# Stepwise Mutations in a Minibinder against a Panacea Domain-Containing Protein

The target is a Panacea domain-containing protein from Collinsella.

Target sequence: MVKSFDVAYAFIICHGDLALTNLKLNKLVYFAQVESLRQRGVELFDDTVEAWEYGPVEPAVYHEFKRFGKSVIRDCGRGAQLTDEEMQVVDYVARSYGTMTAFDLVSLSHRDGGAWSRVFDPHADRIISSKDIIDSVDFKGIGGVSGTFEAGMRGVMRAIPNALKMLENS

Starting minibinder: SEAHERRVDELRFFLEAFVADLPEELREEAERFVDEQIEEIRRNPGLTPEEFREVAREVVSRFEPARLF

Backbone model:
Amino acid sequence: MVKSFDVAYAFIICHGDLALTNLKLNKLVYFAQVESLRQRGVELFDDTVEAWEYGPVEPAVYHEFKRFGKSVIRDCGRGAQLTDEEMQVVDYVARSYGTMTAFDLVSLSHRDGGAWSRVFDPHADRIISSKDIIDSVDFKGIGGVSGTFEAGMRGVMRAIPNALKMLENS
Amino acid sequence: SEAHERRVDELRFFLEAFVADLPEELREEAERFVDEQIEEIRRNPGLTPEEFREVAREVVSRFEPARLF
């Protein structure tokens, strides 16, 4: 089982065209764990995810890459190599979630019934367990997208208002 | 404190992502406003989570109020 760092480096090295910042990278690492559980039935990494104000965060990845600030992460090192099966999860997440902006990914992570929404406490850094993910809407895939492109696009567009609503209600 | 600095950084990263998503003609003004708000927060380490959210709301409402709907 790889570490969260190795997943983060796989995104940076193999999907650098996504213009990965620390915020965006951390969301994609979270959704890679979600998709591993959904598609493979096992965790991608054994590091703990926490519910922070602006979505799920793996703290080691956050602290490793926060030095880049708002800048796109480049030329930063390497992690351990992922297996082909593990890399297929990373590639799926890059293709499916990676076209969303960082702001939109935060909104998606805050969706009603998602793991973050069920766990979040503004006064504590609560753990988002694999059980929390499995029991959540996140386990149903990217926003519960139907089999049509139009339904998928409507789901994504609706997520943006949810993020603003969460800011108002917080 | 270290917890305060993390909350400031987290808010800053979020607001910078919001600014990057704005129309190009608004970005320079929005960046300056975000920088001013973040500096004010850094000087006031006793802010509650609710007060951090109010700063986020003020930035969003100023530059793209339609996103509050």

All structures and outcomes below are computed, with each interface judged from a predicted model, and none has been measured.

1. The first mutant carries Leu11Tyr, Phe13Glu and Glu16Asp, all on the binder's first helix. In the starting design, Leu11 rests against target Tyr54, Phe13 covers Tyr62, Lys66 and Gly69, and Glu16 lies along Lys70. The binder is predicted to be much looser than the starting design, which remains the working design. Tyr11 and Asp16 keep their neighbors, but Glu13 retains only Tyr62, and binder Arg12 now sits near the like-charged Lys70. A likely reason is that a charged Glu cannot replace the apolar, aromatic surface of Phe13.

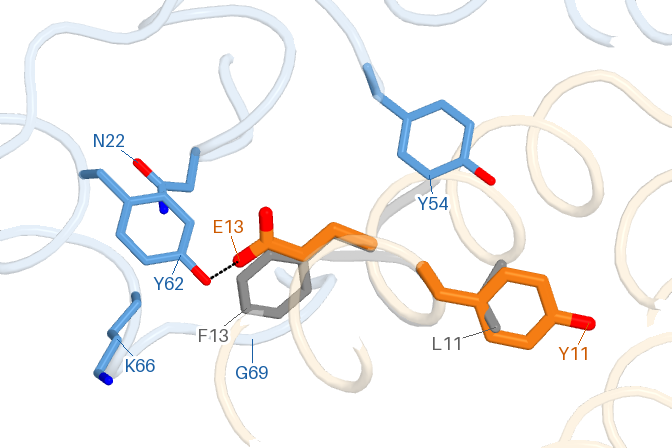
Close-up of Phe13Glu and Leu11Tyr, with old side chains in gray, new ones in orange and target residues Asn22, Tyr54, Tyr62, Lys66 and Gly69 in blue. Each close-up shows one of several predicted models, with close polar atoms joined by dashes; the text follows the consensus of the predictions, so the two can differ.

2. This mutant combines Glu10Gln and Asp21Glu, both on helix 1. Glu10 contacts target Trp52 and Tyr54 and hydrogen-bonds to the backbone of Glu53; Asp21 touches Thr101 but lies close to Asp104, a like charge. Predicted target affinity versus the working design is higher, and both mutations are carried forward. Gln10 keeps the earlier contacts and adds a hydrogen bond to Asp125, while Glu21 reaches Ala102 and hydrogen-bonds to its backbone. Phe13 also shifts its contacts toward Asn22, Leu23 and Trp52. Removing a negative charge near Asp125 plausibly helps, though the two mutations are not separated.

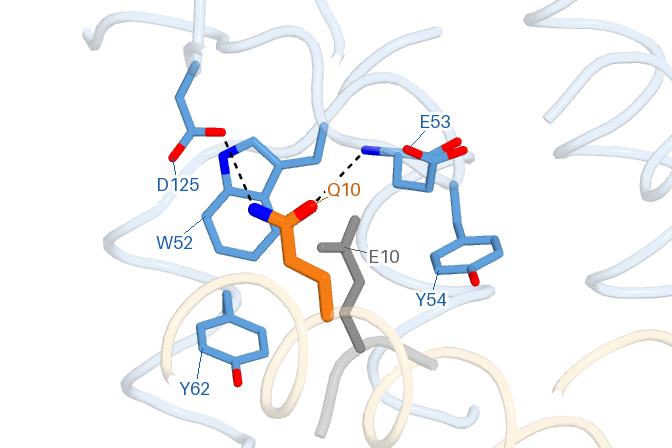
Close-up of Glu10Gln with target residues Trp52, Glu53, Tyr54, Tyr62 and Asp125.

3. Here Arg6Asp and Asp9His are introduced on helix 1. Arg6 forms a salt bridge with target Asp125, whereas Asp9 only grazes Tyr62 and Lys66. The pair appears, by prediction, to impair binding severely, and the working design is unchanged. The model settles on no reliable placement, so the new side chains cannot be assigned contacts. Arg6Asp would set a negative charge where a positive one had paired with Asp125, which probably contributes to the loss.

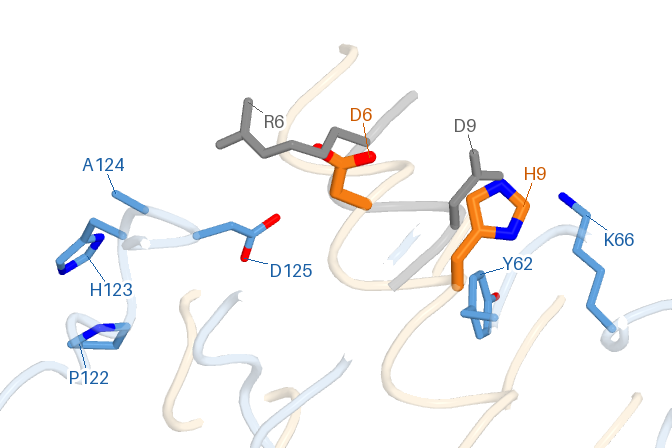
Close-up of Arg6Asp and Asp9His with target residues Tyr62, Lys66, Pro122, His123, Ala124 and Asp125.

4. The next mutant has Ala3Glu, Arg7Leu and Glu16Asn, again on helix 1. Ala3 has no steady target contact; Arg7 hydrogen-bonds to His123 and to the backbone of Pro122; Glu16 lies against Gly69 and Lys70. Once these mutations are adopted, the binder is predicted to bind the target more tightly, so all three are retained. Glu3 gains a hydrogen bond to His123, Leu7 moves onto Glu53, and Asn16 keeps its neighbors. Binder Phe18, Leu22 and Val60 also come to touch target Ile160. This added apolar contact may offset the hydrogen bonds lost with Arg7, but no single mutation can be credited.

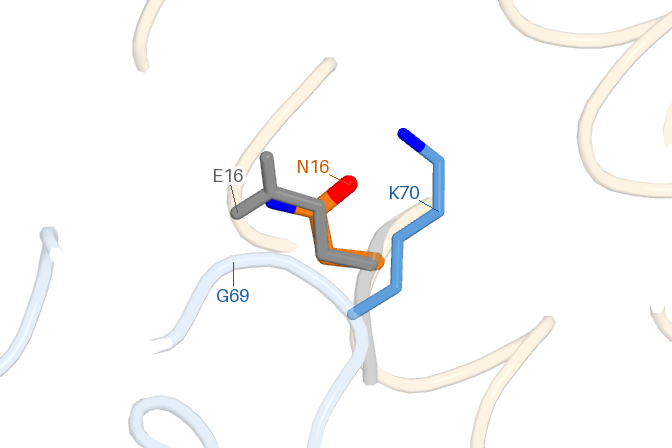
Close-up of Glu16Asn with target residues Gly69 and Lys70.

5. Glu21Met on helix 1 is joined by Arg53Tyr and Ser61Ala on helix 3. In the working design, Glu21 contacts target Phe103, Arg53 forms a salt bridge with Glu53, and Ser61 just brushes Leu164. The predicted affinity change is a large loss, and none of the mutations is kept. No trustworthy pose emerges, leaving the new contacts unknown. Tyr53 cannot supply the positive charge that paired with Glu53, a possible cause among three simultaneous changes.

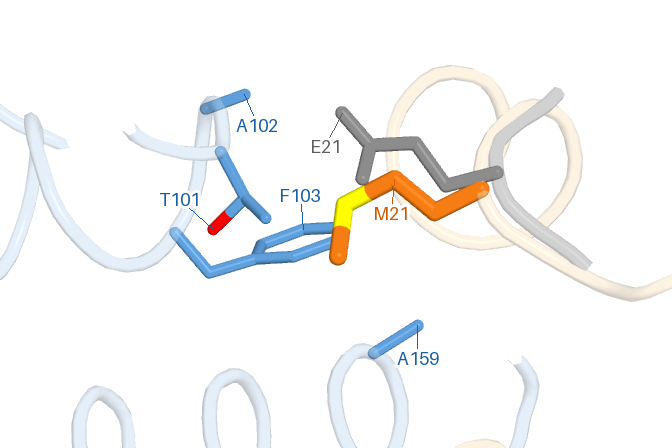
Close-up of Glu21Met, laid onto the earlier design's pose, with target residues Thr101, Ala102, Phe103 and Ala159.

6. Ala17Gly on helix 1 is paired with Arg27Gln on helix 2. Ala17 touches target Leu23, while Arg27 has no steady contact. The binder is likely tighter than the working design, by prediction, and both mutations are carried forward. Gly17 only skims Thr21 and Leu23, and Gln27 lightly meets Lys70. The whole binder shifts: Phe14 exchanges Met166 and Leu167 for Val106, Phe18 leaves Ile160, and Glu21 contacts Thr101 and Ala102. The smaller Gly17 may permit this resettling, but the contacts do not establish why the change is favorable.

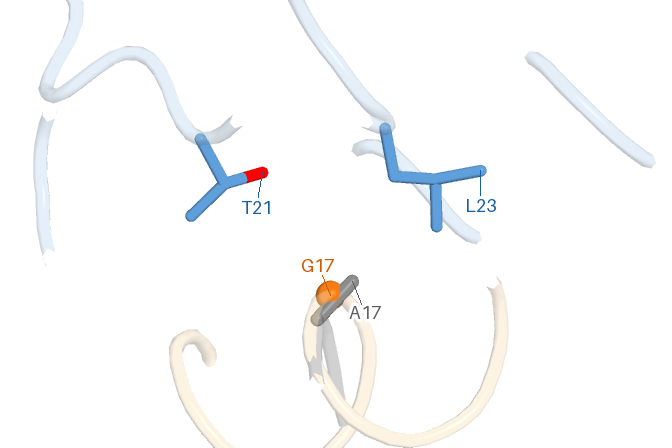
Close-up of Ala17Gly with target residues Thr21 and Leu23.

7. This mutant carries Arg6Ala and Asn16His on helix 1. Arg6 forms a salt bridge with target Asp125 and hydrogen-bonds to the backbone of Pro122; Asn16 lies against Gly69 and Lys70. Predicted affinity versus the working design is far lower, and neither mutation is adopted. Ala6 has no steady contact, whereas His16 keeps both of Asn16's. Leu7 also loses Glu53, and Phe13 loses Trp52. The missing positive charge opposite Asp125 is the likelier explanation, since the contacts at position 16 survive.

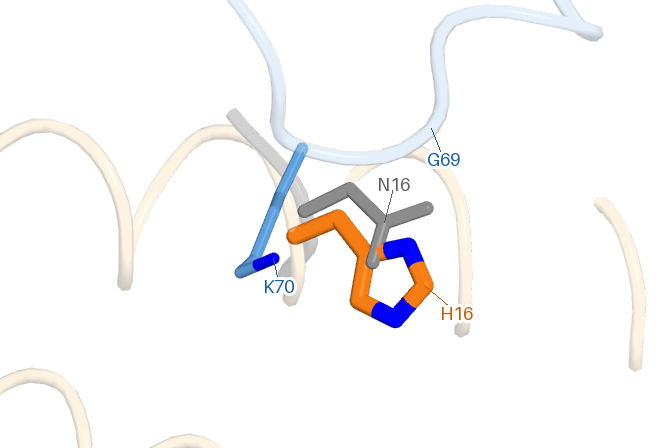
Close-up of Asn16His with target residues Gly69 and Lys70.

8. Two polar helix 1 residues become apolar through Gln10Ala and Glu21Leu. Gln10 contacts target Trp52 and Tyr54 and hydrogen-bonds to Asp125 and the Glu53 backbone; Glu21 touches Thr101 and Ala102 and hydrogen-bonds to the latter's backbone. The double mutation appears to impair predicted binding strongly, so the working design stands. The new residues have no dependable modelled position. Neither Ala nor Leu has a side chain able to hydrogen-bond, which may account for part of the loss.

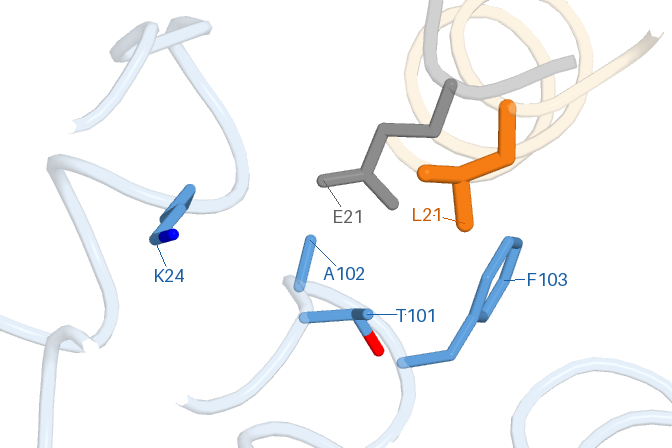
Close-up of Glu21Leu with target residues Lys24, Thr101, Ala102 and Phe103.

9. Phe13Arg on helix 1 accompanies Val59Ala on helix 3. Phe13 sits among target Asn22, Leu23, Asn26, Trp52, Val57 and Tyr62; Val59 has no steady contact. With both mutations in place, the binder is predicted to bind much more loosely, and they are set aside. The model gives no reliable pose. A charged Arg is probably a poor substitute for Phe in this largely apolar and aromatic setting.

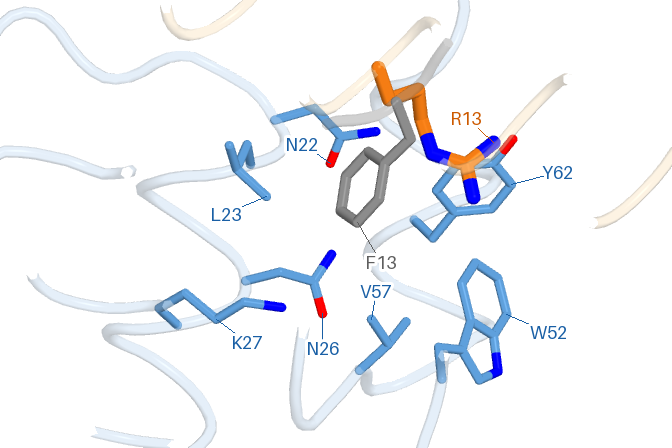
Close-up of Phe13Arg, laid onto the earlier design's pose, with target residues Asn22, Leu23, Asn26, Lys27, Trp52, Val57 and Tyr62.

10. Leu7Tyr and Phe13Lys are both on helix 1. Leu7 contacts target Glu53, and Phe13 occupies the same Leu23, Trp52 and Tyr62 surroundings as before. The predicted affinity shows a large loss, and the working design is retained. The mutant's placement is too uncertain to read new contacts. Lys13 would exchange an aromatic surface for a positive charge, a plausible problem, although Leu7Tyr may contribute.

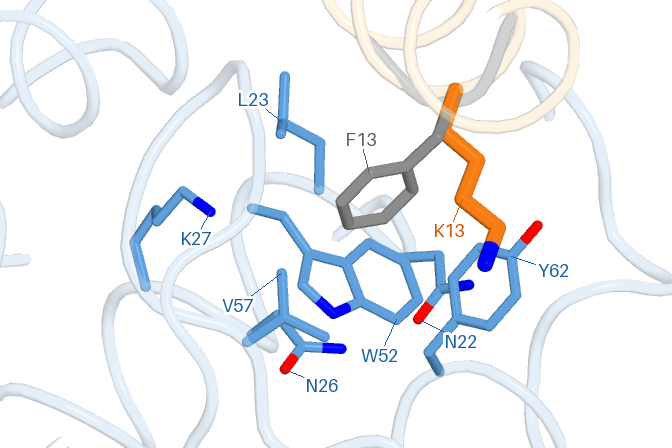
Close-up of Phe13Lys, laid onto the earlier design's pose, with target residues Asn22, Leu23, Asn26, Lys27, Trp52, Val57 and Tyr62.

11. Arg6Phe and Ala20Arg on helix 1 are combined with Arg67Thr in the C-terminal loop. Arg6 pairs with target Asp125, Ala20 barely reaches Thr21 and Lys70, and Arg67 lies on Phe103 while forming a salt bridge with Asp104. The binder is likely far looser than the working design, according to the prediction, and all three mutations are dropped. No dependable pose is found. Two positive charges facing target acids disappear, which offers a reasonable but unisolated explanation.

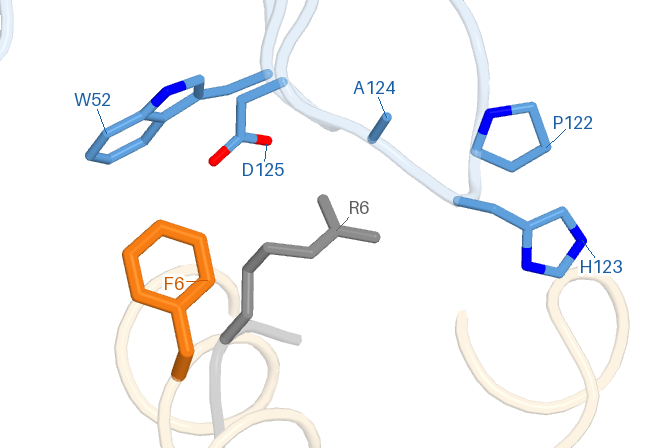
Close-up of Arg6Phe, laid onto the earlier design's pose, with target residues Trp52, Pro122, His123, Ala124 and Asp125.

12. Gln10Pro on helix 1, Pro49Leu on helix 3 and Arg67Phe in the loop make up this mutant. Gln10 has its contacts with Trp52 and Tyr54 and its two hydrogen bonds, Pro49 touches target Pro122 and His123, and Arg67 engages Phe103 and Asp104. Predicted affinity is lower than that of the working design, which is kept. Pro10 retains only Trp52, Leu49 only Pro122, and Phe67 merely grazes Phe103. The pose moves, giving Arg6 contacts with His123 and Ala124 and Asp9 a hydrogen bond to Tyr62, but losing others at Leu7, Phe14 and Ala56. Polar interactions lost at positions 10 and 67 may outweigh these gains.

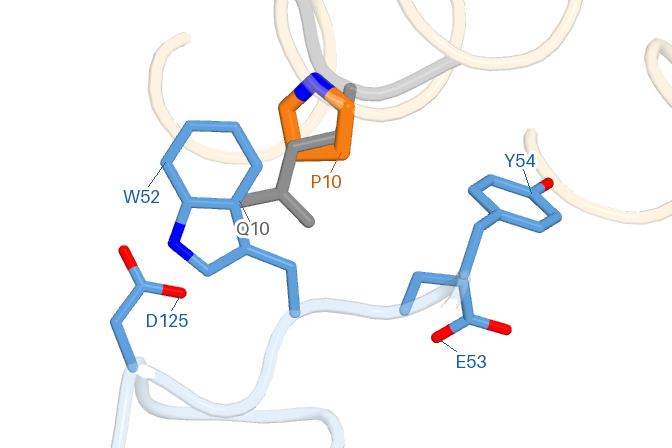
Close-up of Gln10Pro with target residues Trp52, Glu53, Tyr54 and Asp125.

13. Arg6His, Phe13Ala and Phe18Tyr alter three helix 1 positions. Arg6 pairs with target Asp125, Phe13 fills its site beside Leu23, Trp52 and Tyr62, and Phe18 contacts Phe103. Together the mutations appear to impair predicted binding severely, and none is carried forward. The pose is unreliable, so no replacement contacts can be named. Ala13 is much smaller than Phe and would leave much of that apolar surface uncovered, a likely contributor.

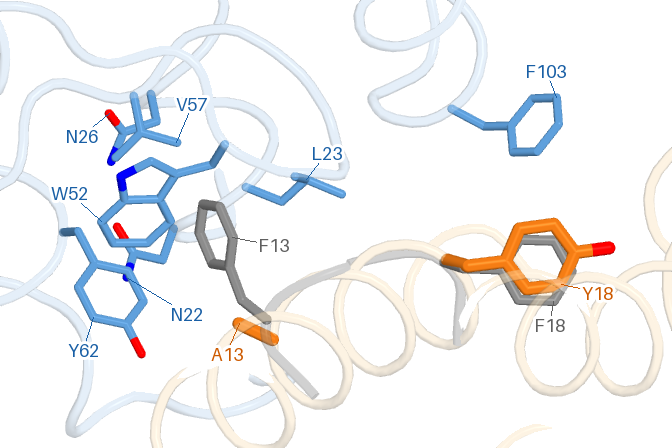
Close-up of Phe13Ala and Phe18Tyr, laid onto the earlier design's pose, with target residues Asn22, Leu23, Asn26, Trp52, Val57, Tyr62 and Phe103.

14. Phe13Trp on helix 1 is tested with Arg53Tyr on helix 3. Phe13 has its established neighbors, and Arg53 forms a salt bridge with target Glu53. Once both are introduced, the binder is predicted to bind far more loosely, so the working design remains. Trp13 touches the same residues as Phe13. Tyr53 still meets Glu53 and gains Tyr54, Phe149, Gly152, Met153 and Val156, with hydrogen bonds to His110 and the Phe149 backbone. Asp9 gains a salt bridge with Lys66, while Gln10 loses its hydrogen bond to Asp125. These contacts do not explain so large a drop.

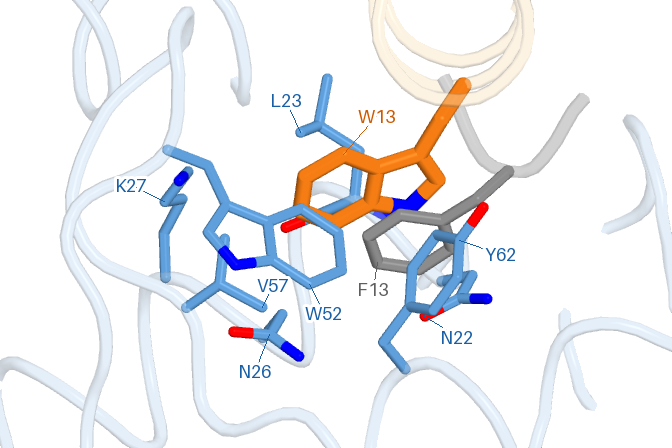
Close-up of Phe13Trp with target residues Asn22, Leu23, Asn26, Lys27, Trp52, Val57 and Tyr62.

15. Phe13Ala returns, now with Ala20Arg, also on helix 1. Phe13 occupies its largely apolar site, and Ala20 just reaches target Thr21 and Lys70. The predicted affinity falls sharply, and neither mutation is accepted. The model again yields no trustworthy placement. Lost aromatic bulk at position 13 is a plausible cause, while Arg20 could add an unfavorable positive charge near Lys70.

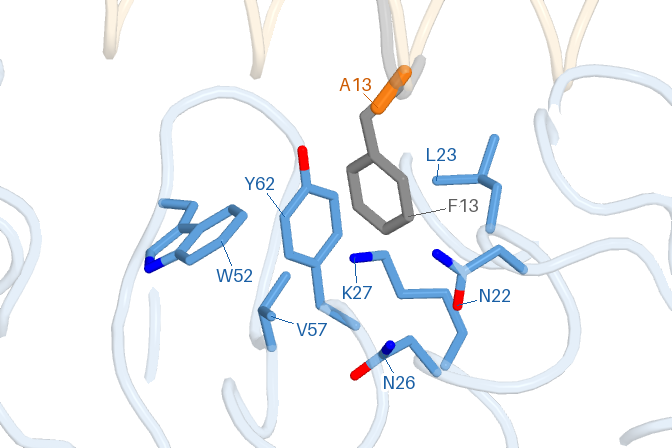
Close-up of Phe13Ala, laid onto the earlier design's pose, with target residues Asn22, Leu23, Asn26, Lys27, Trp52, Val57 and Tyr62.

16. Gln10Ile and Phe18Leu are both on helix 1. Gln10 combines contacts to Trp52 and Tyr54 with hydrogen bonds to Asp125 and the Glu53 backbone; Phe18 lies against target Phe103. The resulting binder is likely much looser than the working design, by prediction, and the mutations are rejected. Ile10 and Leu18 keep the nonpolar contacts, and Asp9 gains a salt bridge with Lys66. However, Ile10 loses both hydrogen bonds, and contacts at Glu3, Arg6 and Leu7 also disappear. An apolar Ile cannot satisfy the polar part of this site, which probably matters.

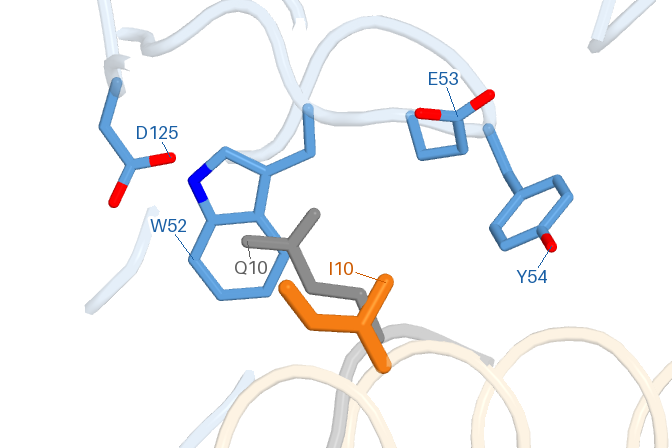
Close-up of Gln10Ile with target residues Trp52, Glu53, Tyr54 and Asp125.

17. Leu7Trp on helix 1 is paired with Phe69Tyr at the C-terminus. Leu7 contacts target Glu53, while Phe69 makes no steady contact. Predicted affinity versus the working design is far lower, and both mutations are discarded. Trp7 reaches His123 and hydrogen-bonds to the Pro122 backbone; Tyr69 remains without a steady contact. The pose shifts, Gln10 and Ala56 leave Tyr54, and Arg67 loses its salt bridge with Asp104. The bulk of Trp7 may disturb the neighboring interactions.

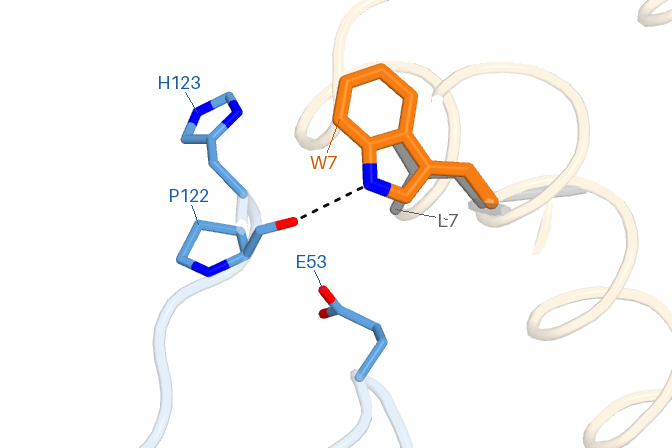
Close-up of Leu7Trp with target residues Glu53, Pro122 and His123.

18. Phe14Tyr on helix 1, Glu31Asp on helix 2 and Arg67Lys in the loop are made together. Phe14 contacts target Tyr54, Phe103 and Val106, Glu31 lies on Lys70, and Arg67 engages Phe103 and Asp104. The combination appears to impair binding in the prediction, and the working design is unchanged. Tyr14 loses Val106, Asp31 gains a salt bridge with Lys70, and Lys67 has no steady contact. Lys67 keeps the positive charge but not the interactions of Arg, a possible reason for the loss.

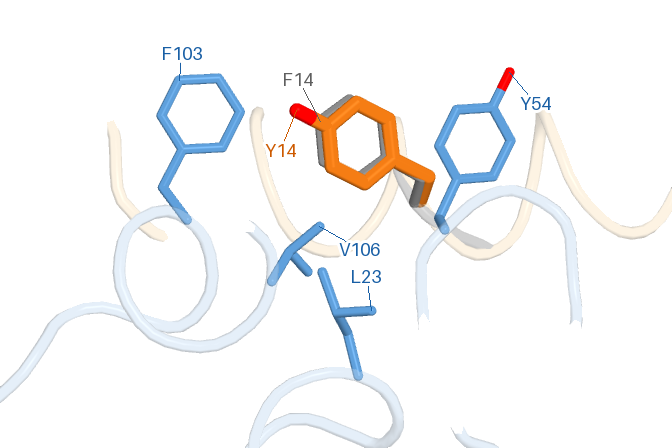
Close-up of Phe14Tyr with target residues Leu23, Tyr54, Phe103 and Val106.

The best design overall is the mutant from paragraph 6, which contains Ala3Glu, Arg7Leu, Glu10Gln, Glu16Asn, Ala17Gly, Asp21Glu and Arg27Gln. Its predicted affinity is far higher than that of the starting design.

Final minibinder: SEEHERLVDQLRFFLNGFVAELPEELQEEAERFVDEQIEEIRRNPGLTPEEFREVAREVVSRFEPARLF

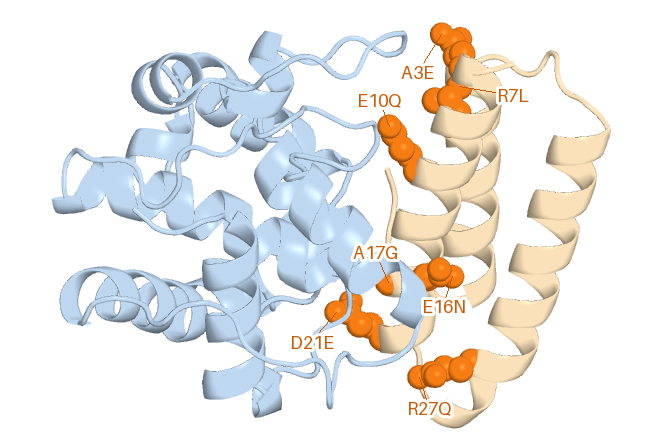
The whole final complex, with the target in pale blue, the binder in pale orange and the side chains that differ from the start as orange spheres.

The predictions favor a binder whose first helix carries most of the interface. Position 13 wants Phe beside target Leu23, Trp52, Val57 and Tyr62: Glu, Arg, Lys, Ala and Trp all accompany large losses, although Trp preserves the contacts. Position 6 favors Arg opposite Asp125, since Asp, Ala, Phe and His all fare poorly. At position 10, Gln suits a site that is both aromatic and polar, whereas Ala, Ile and Pro do not hold up. At position 21, Glu is favored over the shorter Asp and the apolar Met and Leu.

Other preferences are less certain because every mutant combines changes. Leu7 is favored over Arg, Tyr and Trp, and Asn16 sits in a better background than Glu, Asp or His. Phe14 and Phe18 supply apolar contact around Phe103, and their tested replacements all appear in weaker mutants. Outside helix 1, Arg53 and Arg67 are best kept to face Glu53 and Asp104. The predictions advise against charge or lost bulk at position 13, a missing positive charge at position 6, and added positive charge at position 20 near Lys70. They also caution that a new contact, or even a well-preserved one, does not guarantee a better predicted binder.